The target is ADP-ribosyl-(dinitrogen reductase) hydrolase from Massilia, possibly a single domain of it.

Target sequence: MITAAEIEQCFMNREGGLCVDTRAHHLTDPLTNWFVAKTDQNRVLKIMFVPVKDGVELKSAYEATVEICRIYNKYAKP

Starting minibinder sequence: MAEEFEYGGKKIRLRRLRYKDSNGEPMVKLMASAEYKDSGRLRLYIRILEIPASEITKKLIRENVEKLLEVVKSRDSKGKIRIFSLLDELQ

A model of the two together, with the target as the first chain:
Amino acid sequence: MITAAEIEQCFMNREGGLCVDTRAHHLTDPLTNWFVAKTDQNRVLKIMFVPVKDGVELKSAYEATVEICRIYNKYAKP
Amino acid sequence: MAEEFEYGGKKIRLRRLRYKDSNGEPMVKLMASAEYKDSGRLRLYIRILEIPASEITKKLIRENVEKLLEVVKSRDSKGKIRIFSLLDELQ
């Protein structure tokens, strides 16, 4: 189970850029952004959120697979 | 280390992280978050402010939290007073 604290740690610890989810079956308004980061206990998570006025709102979080990490490193340009 | 408060039925957390950017400049990342459940689902709204450590002020910290509280949309004046009192103590 992934906790709110772990998700917040990922936002705090993020060093890479953000990806935008443009897949047709996942379209949101505004578009969902995502990133990969570690919790304070080195758990590697994929965090998905939408920008909202003056902040962000969480959409989902789950453990990042090796493939998700590879995709993130390829597409997440600063 | 998060500092946690209750406001308007929501759990508010404040987090701070000091780090150095790619040029070695001291930076601070400030997060204010609101956690609550809506129909059994976790809801989490987050504001993050990243600035050079030399530019951080009590005013910026308070403004970041105030914008979060505007999203919470609560008439809980007692809770708001407690949050701002704690912020004044924390600088």

All structures and binding outcomes here are computational predictions, and none has been measured.

## Mutant 1

Q: Binder Leu17 rests against target Met12, and binder Arg43 forms a salt bridge with target Glu57. What do Leu17Met and Arg43Leu do?

A: Computed binding goes down sharply. Met17 still touches Met12, but Leu43 makes no lasting contact, and binder Tyr45 shifts toward Glu57, away from target Val52, Lys53 and Gly55. The lost salt bridge may contribute.

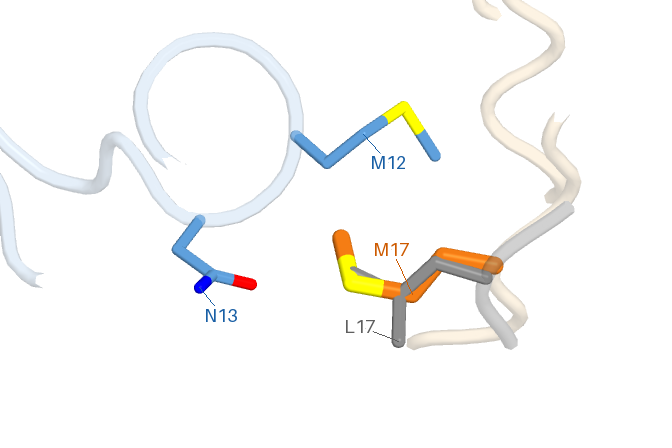
Leu17Met near target Met12 and Asn13, with the old side chain gray, the new one orange and target residues blue. Dashes in these pictures mark polar contacts in a single prediction; only those that persist from model to model count as bonds in the text.

## Mutant 2

Q: Binder Arg15 pairs with target Glu8 and, like binder Leu17, touches target Met12, while binder Leu14 has no steady contact. How do Leu14Ile, Arg15Tyr and Leu17Glu fare?

A: Predicted affinity falls steeply, and no reliable complex emerges. Losing a positive charge and adding a negative one near Glu8 may be unfavorable.

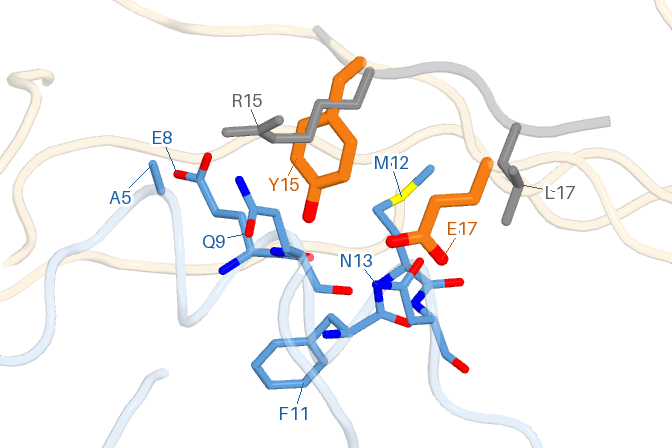
Arg15Tyr and Leu17Glu, overlaid on the parent's pose, near target Glu8 and Met12.

## Mutant 3

Q: Binder Glu35 touches target Ala4, and binder Arg47 hydrogen-bonds to the backbone of target Asp54. What follows from Glu35Asp and Arg47Gln?

A: The predicted effect is strongly negative, with the binder's placement uncertain. Both side chains shorten and may no longer reach their partners.

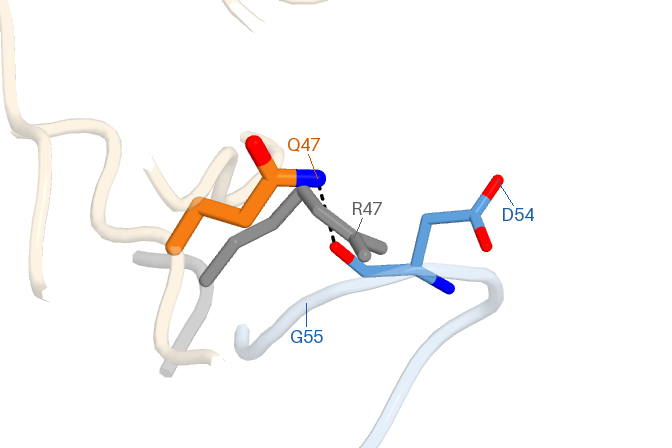
Arg47Gln near target Asp54 and Gly55.

## Mutant 4

Q: Binder Arg15 and Met31 cover target Glu8 and Met12, while binder Tyr45 lies along target residues 52 to 56. What about Arg15Trp, Met31Lys and Tyr45His?

A: This mutant is expected to be a much weaker binder, with no dependable binding geometry. Lysine and histidine may be too polar for these packing sites.

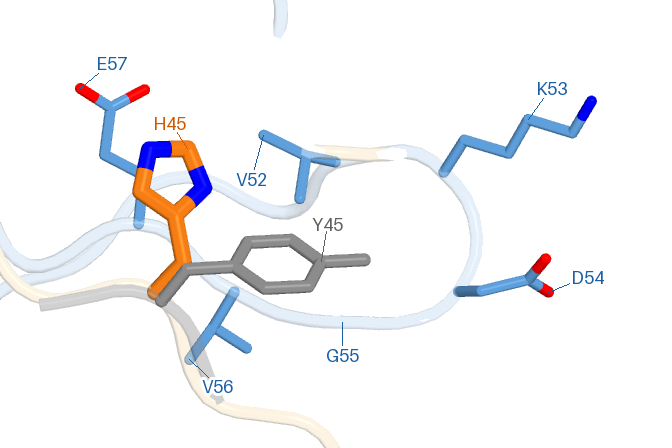
Tyr45His beside target Val52 through Glu57.

## Mutant 5

Q: Binder Arg16 grazes target Met12. Binder Ile46, on strand 4, packs against target Phe11 and Val56 and pairs with the latter's backbone. What do Arg16Leu and Ile46Asp bring?

A: Computed binding goes far down, and the complex cannot be modelled with confidence. Aspartate probably suits this greasy patch poorly, since burying a charge is costly.

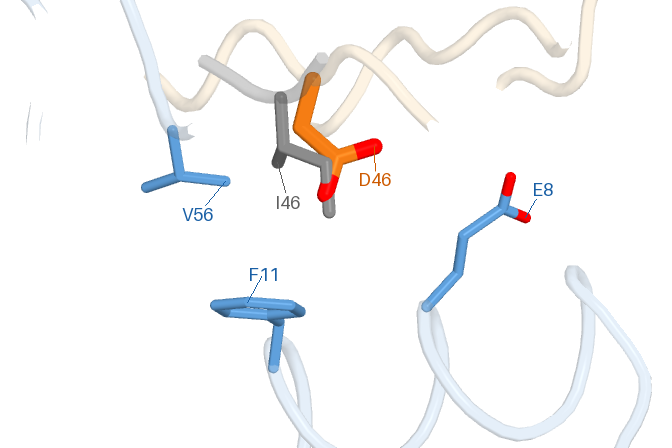
Ile46Asp near target Glu8, Phe11 and Val56.

## Mutant 6

Q: Binder Arg13 forms a salt bridge with target Glu8, binder Leu44 nestles among target Ala4, Ile7, Glu8 and Leu58, and binder Lys67 brushes target Asp54. How do Arg13Met, Leu44Phe and Lys67Ala perform?

A: There is a large fall in predicted affinity, and no trustworthy pose. Methionine cannot keep the salt bridge, and phenylalanine may crowd the leucine's site.

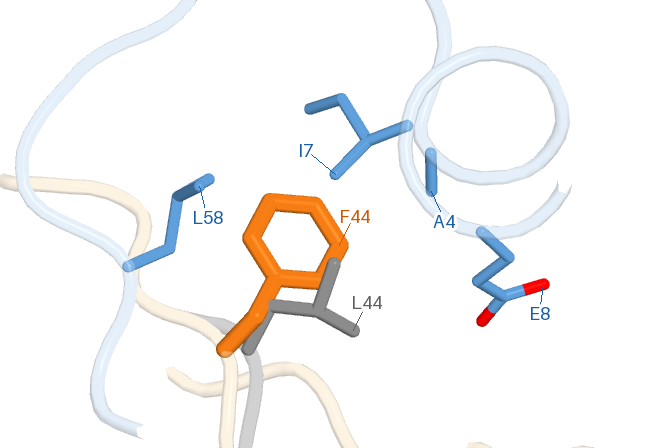
Leu44Phe among target Ala4, Ile7, Glu8 and Leu58.

## Mutant 7

Q: Binder Arg15 pairs with target Glu8, which also hydrogen-bonds to binder Ser33 on strand 3. What happens with Arg15His and Ser33Pro?

A: A far weaker binder is expected, its position unresolved. Histidine is short and mostly neutral, while proline lacks serine's hydroxyl and may distort the strand.

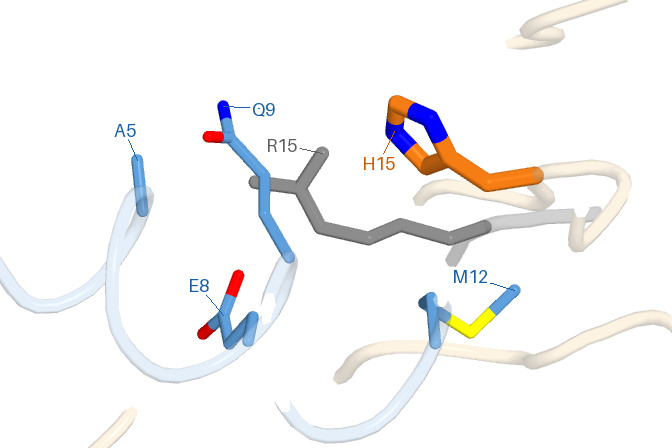
Arg15His, overlaid on the parent's pose, near target Glu8 and Met12.

## Mutant 8

Q: Binder Arg15 and Met31 both reach target Glu8 and Met12. What is the effect of Arg15Asn and Met31Val?

A: Predicted affinity falls heavily, with no convincing arrangement of the chains. The smaller side chains may leave the target helix poorly covered, and asparagine offers Glu8 no opposing charge.

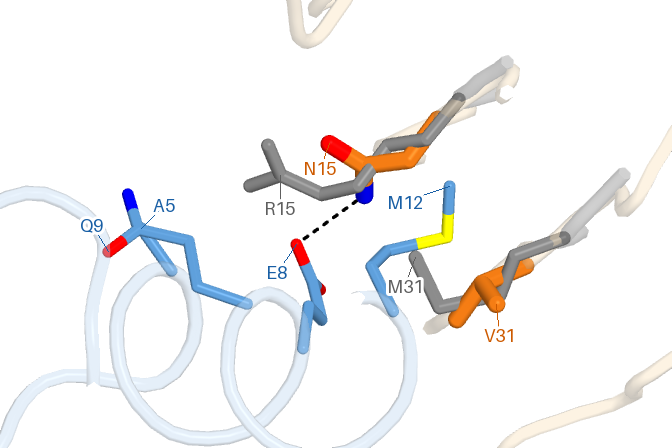
Arg15Asn and Met31Val near target Glu8 and Met12.

## Mutant 9

Q: Binder Met31 contacts target Glu8 and Met12, binder Leu42 touches target Ala4, and binder Glu50 skims target Arg14. What comes of Met31Leu, Leu42Trp and Glu50Lys?

A: Computed binding goes up, and this becomes the parent sequence. Leu31 keeps methionine's contacts, while Trp42 extends from Ala4 to target Ile7 and Leu58. That broader nonpolar packing may outweigh placing positive Lys50 near Arg14, though no mutation is tested alone. Binder Tyr45 also shifts toward target Glu57.

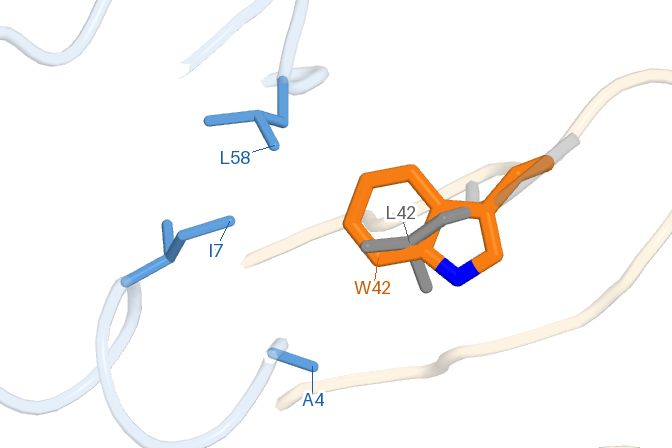
Leu42Trp near target Ala4, Ile7 and Leu58.

## Mutant 10

Q: In the new parent, binder Arg15 pairs with target Glu8 and touches target Ala5 and Met12, while binder Tyr45 leans on target Glu57. How do Arg15Tyr and Tyr45Phe compare?

A: The predicted effect is negative. Tyr15 trades the salt bridge for a hydrogen bond, and binder Trp42 loses target Ala4 and Leu58. These losses may offset gains elsewhere: Phe45 spreads over target Val52 and Asp54 through Glu57, and binder Lys67 and Arg75 pair with Asp54 and Glu57, respectively.

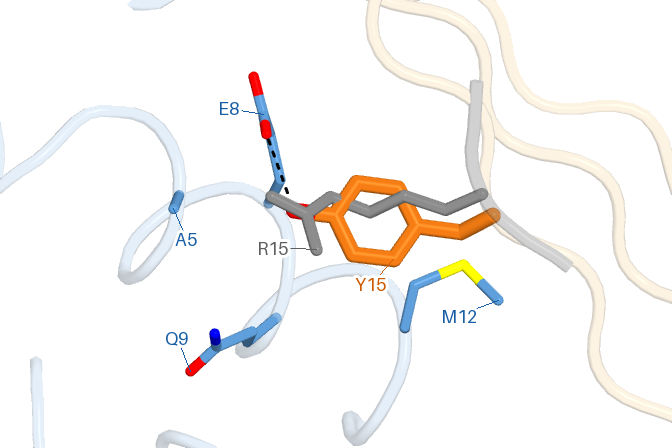
Arg15Tyr near target Ala5, Glu8, Gln9 and Met12.

## Mutant 11

Q: Binder Tyr45 touches target Glu57, and binder Arg75, in a loop, has no steady partner. What do Tyr45Phe and Arg75Asn do?

A: Predicted affinity rises, so both mutations enter the parent sequence. Phe45 settles on target Val52, Gly55 and Val56, Asn75 stays clear of the target, and binder Arg47 gains a salt bridge with target Asp54. The nonpolar ring plausibly suits those valines, but Asn75 could help indirectly.

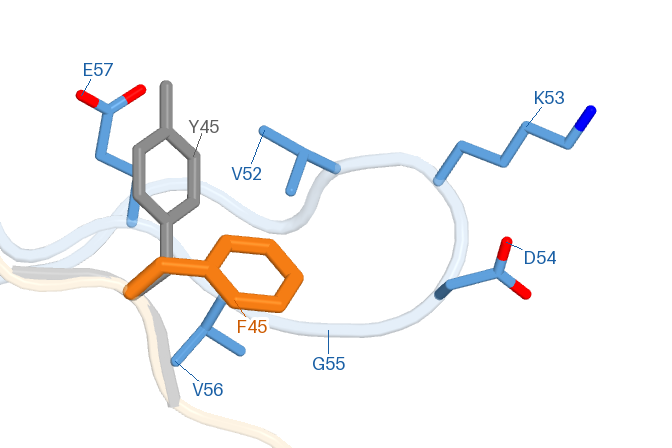
Tyr45Phe beside target Val52 through Glu57.

## Mutant 12

Q: Target Glu8 has a salt bridge with binder Arg15 and a hydrogen bond with binder Ser33. How does the updated parent take Arg15Tyr and Ser33Ala?

A: Computed binding goes down. Tyr15 hydrogen-bonds to Glu8, Ala33 merely touches it, and binder Lys29 releases the backbone of target Arg14. Thinner polar support for Glu8 is a likely reason.

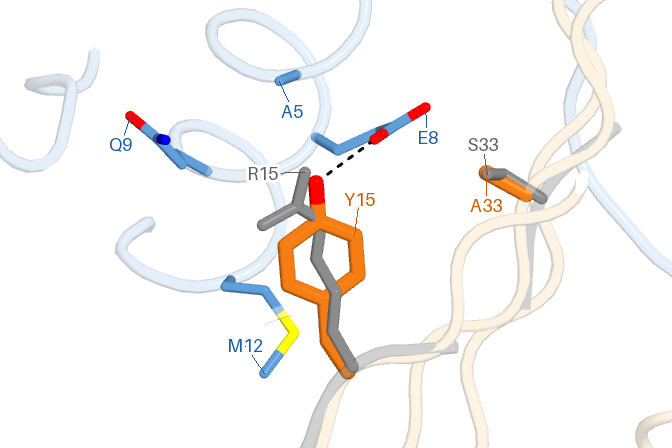
Arg15Tyr and Ser33Ala near target Glu8 and Met12.

## Mutant 13

Q: Binder Arg47 grips target Asp54 by its charge and backbone, and binder Ile48 sits against target Phe11. What results from Arg47Gly and Ile48Leu?

A: The mutant is expected to be a weaker binder. Gly47 loses its hold, Leu48 only grazes Phe11 and target Met12, and binder Lys29 loses hydrogen bonds to target Phe11 and Arg14. Glycine and leucine may also support strand 4 less well.

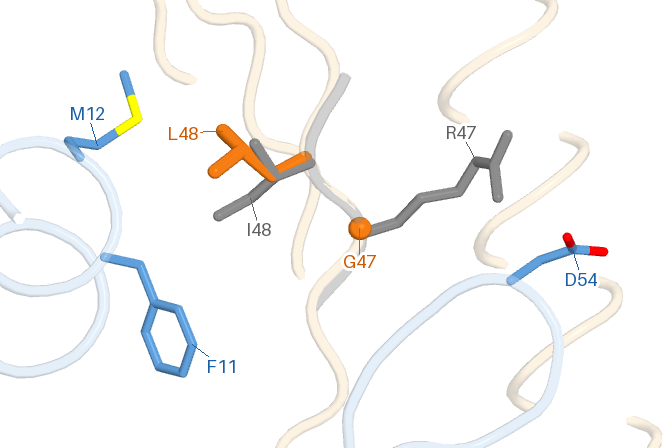
Arg47Gly and Ile48Leu near target Phe11, Met12 and Asp54.

## Mutant 14

Q: Binder Glu6 and Leu60 make no steady target contact, while binder Arg15 pairs with target Glu8. What about Glu6Thr, Arg15Tyr and Leu60Val?

A: Predicted affinity is essentially unchanged, and the parent stays. Thr6 and Val60 remain off the interface, while Tyr15 hydrogen-bonds to Glu8 and touches target Met12. The salt bridge thus appears dispensable here, though the contacts do not explain why.

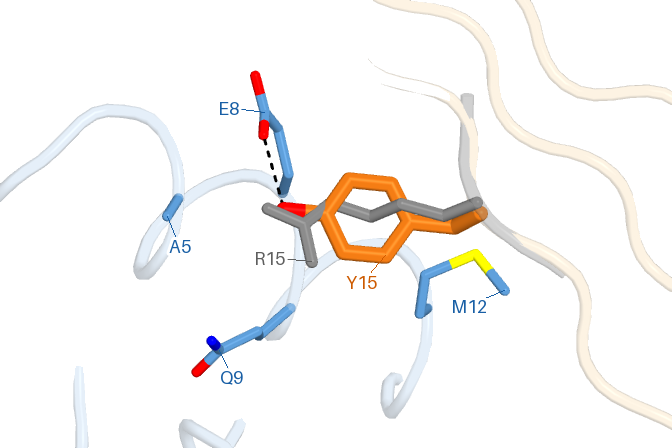
Arg15Tyr near target Glu8 and Met12.

## Mutant 15

Q: Binder Arg15 pairs with target Glu8, and binder Lys29 hydrogen-bonds to the backbone of target Phe11, Met12 and Arg14. How do Arg15Trp and Lys29Trp fare?

A: Predicted affinity falls. Trp15 covers target Ala5, Glu8, Gln9 and Met12 and hydrogen-bonds to Glu8. Trp29 touches Phe11 and Met12 without lysine's hydrogen bonds, and binder Phe45 slides toward target Glu57. Extra bulk seems a poor substitute for lysine's amine, which suits the exposed carbonyls at a helix's end.

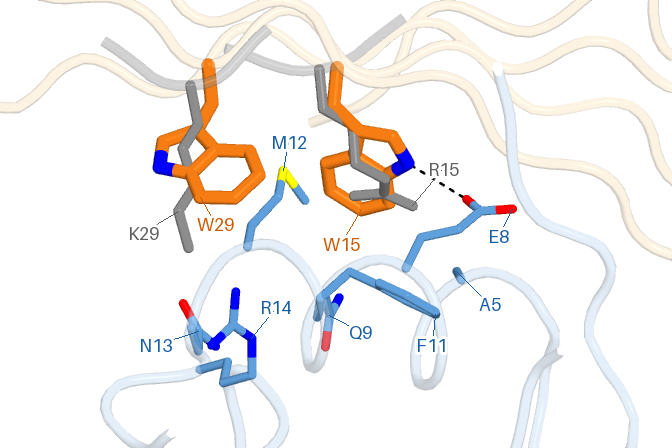
Arg15Trp and Lys29Trp along the target from Ala5 to Arg14.

## Mutant 16

Q: Binder Leu17 touches target Met12, binder Lys29 caps the target helix, and binder Arg43 pairs with target Glu57. What follows from Leu17Ile, Lys29Trp and Arg43Ala?

A: Computed binding goes down a long way, leaving no reliable pose. Removing polar anchors on both the helix and the strand may be responsible.

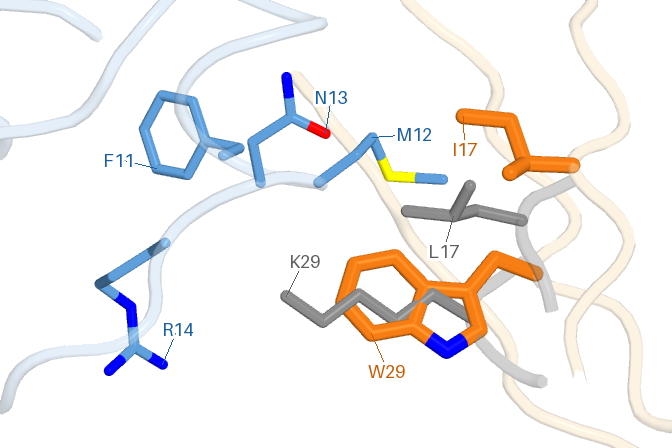
Lys29Trp and Leu17Ile near target Phe11 through Arg14.

## Mutant 17

Q: Binder Lys29 caps the target helix, binder Glu35 touches target Ala4, and binder Phe45 covers target Val52, Gly55 and Val56. What do Lys29Leu, Glu35Arg and Phe45Tyr bring?

A: The predicted effect is strongly negative, and the docking is uncertain. Leucine cannot make lysine's side-chain hydrogen bonds, although the charge reversal at 35 and the restored hydroxyl at 45 may also matter.

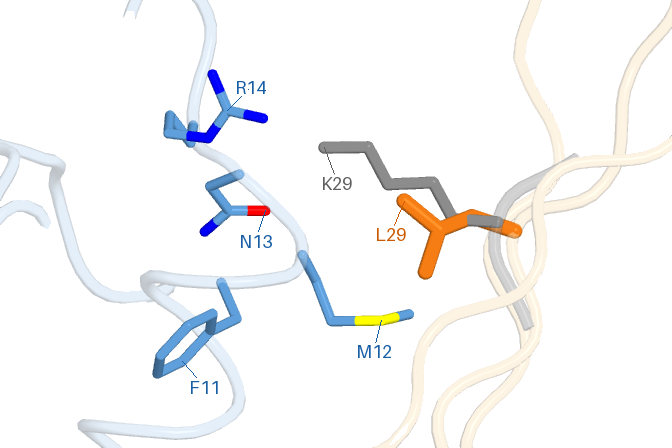
Lys29Leu near target Phe11 through Arg14.

## What the predictions favor

The best design is mutant 11, which carries Met31Leu, Leu42Trp, Tyr45Phe, Glu50Lys and Arg75Asn. Its interface is confidently modelled, and it is expected to be a stronger binder than the start.

Final sequence: MAEEFEYGGKKIRLRRLRYKDSNGEPMVKLLASAEYKDSGRWRLFIRILKIPASEITKKLIRENVEKLLEVVKSNDSKGKIRIFSLLDELQ

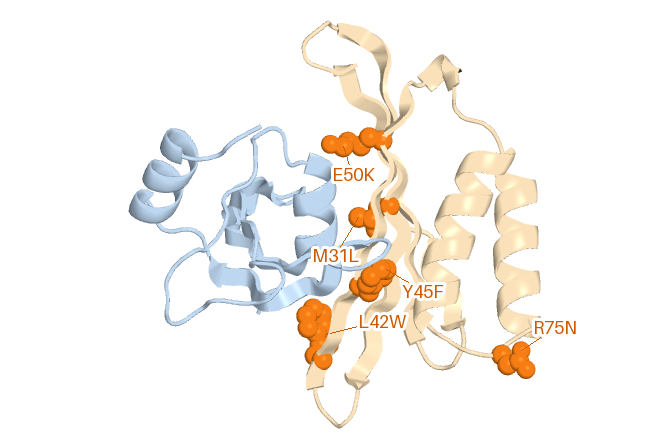
The final complex, with the target pale blue, the binder pale orange and the mutated side chains as orange spheres.

The predictions favor a binder strand that pairs, through the backbone of Leu44 and Ile46, with target Leu58 and Val56. Nonpolar side chains line it: Trp42 and Leu44 around target Ala4 and Leu58, Phe45 over target Val52 and Val56, and Ile46 and Ile48 against target Phe11. Binder Leu17 and Leu31 cover target Met12.

Around this core, the favored binder residues are polar: Arg13, Arg15 and Ser33 for target Glu8, Arg43 for target Glu57, Arg47 for target Asp54, and Lys29 for the end of the helix. Tyrosine at 15 is tolerated in one combination but never comes with a gain.

Because mutations come in groups, individual roles remain inferences. The predictions argue against charges in the nonpolar core, proline or glycine in the contacting strands, and exchanging Lys29, Arg43 or Arg47 for uncharged residues.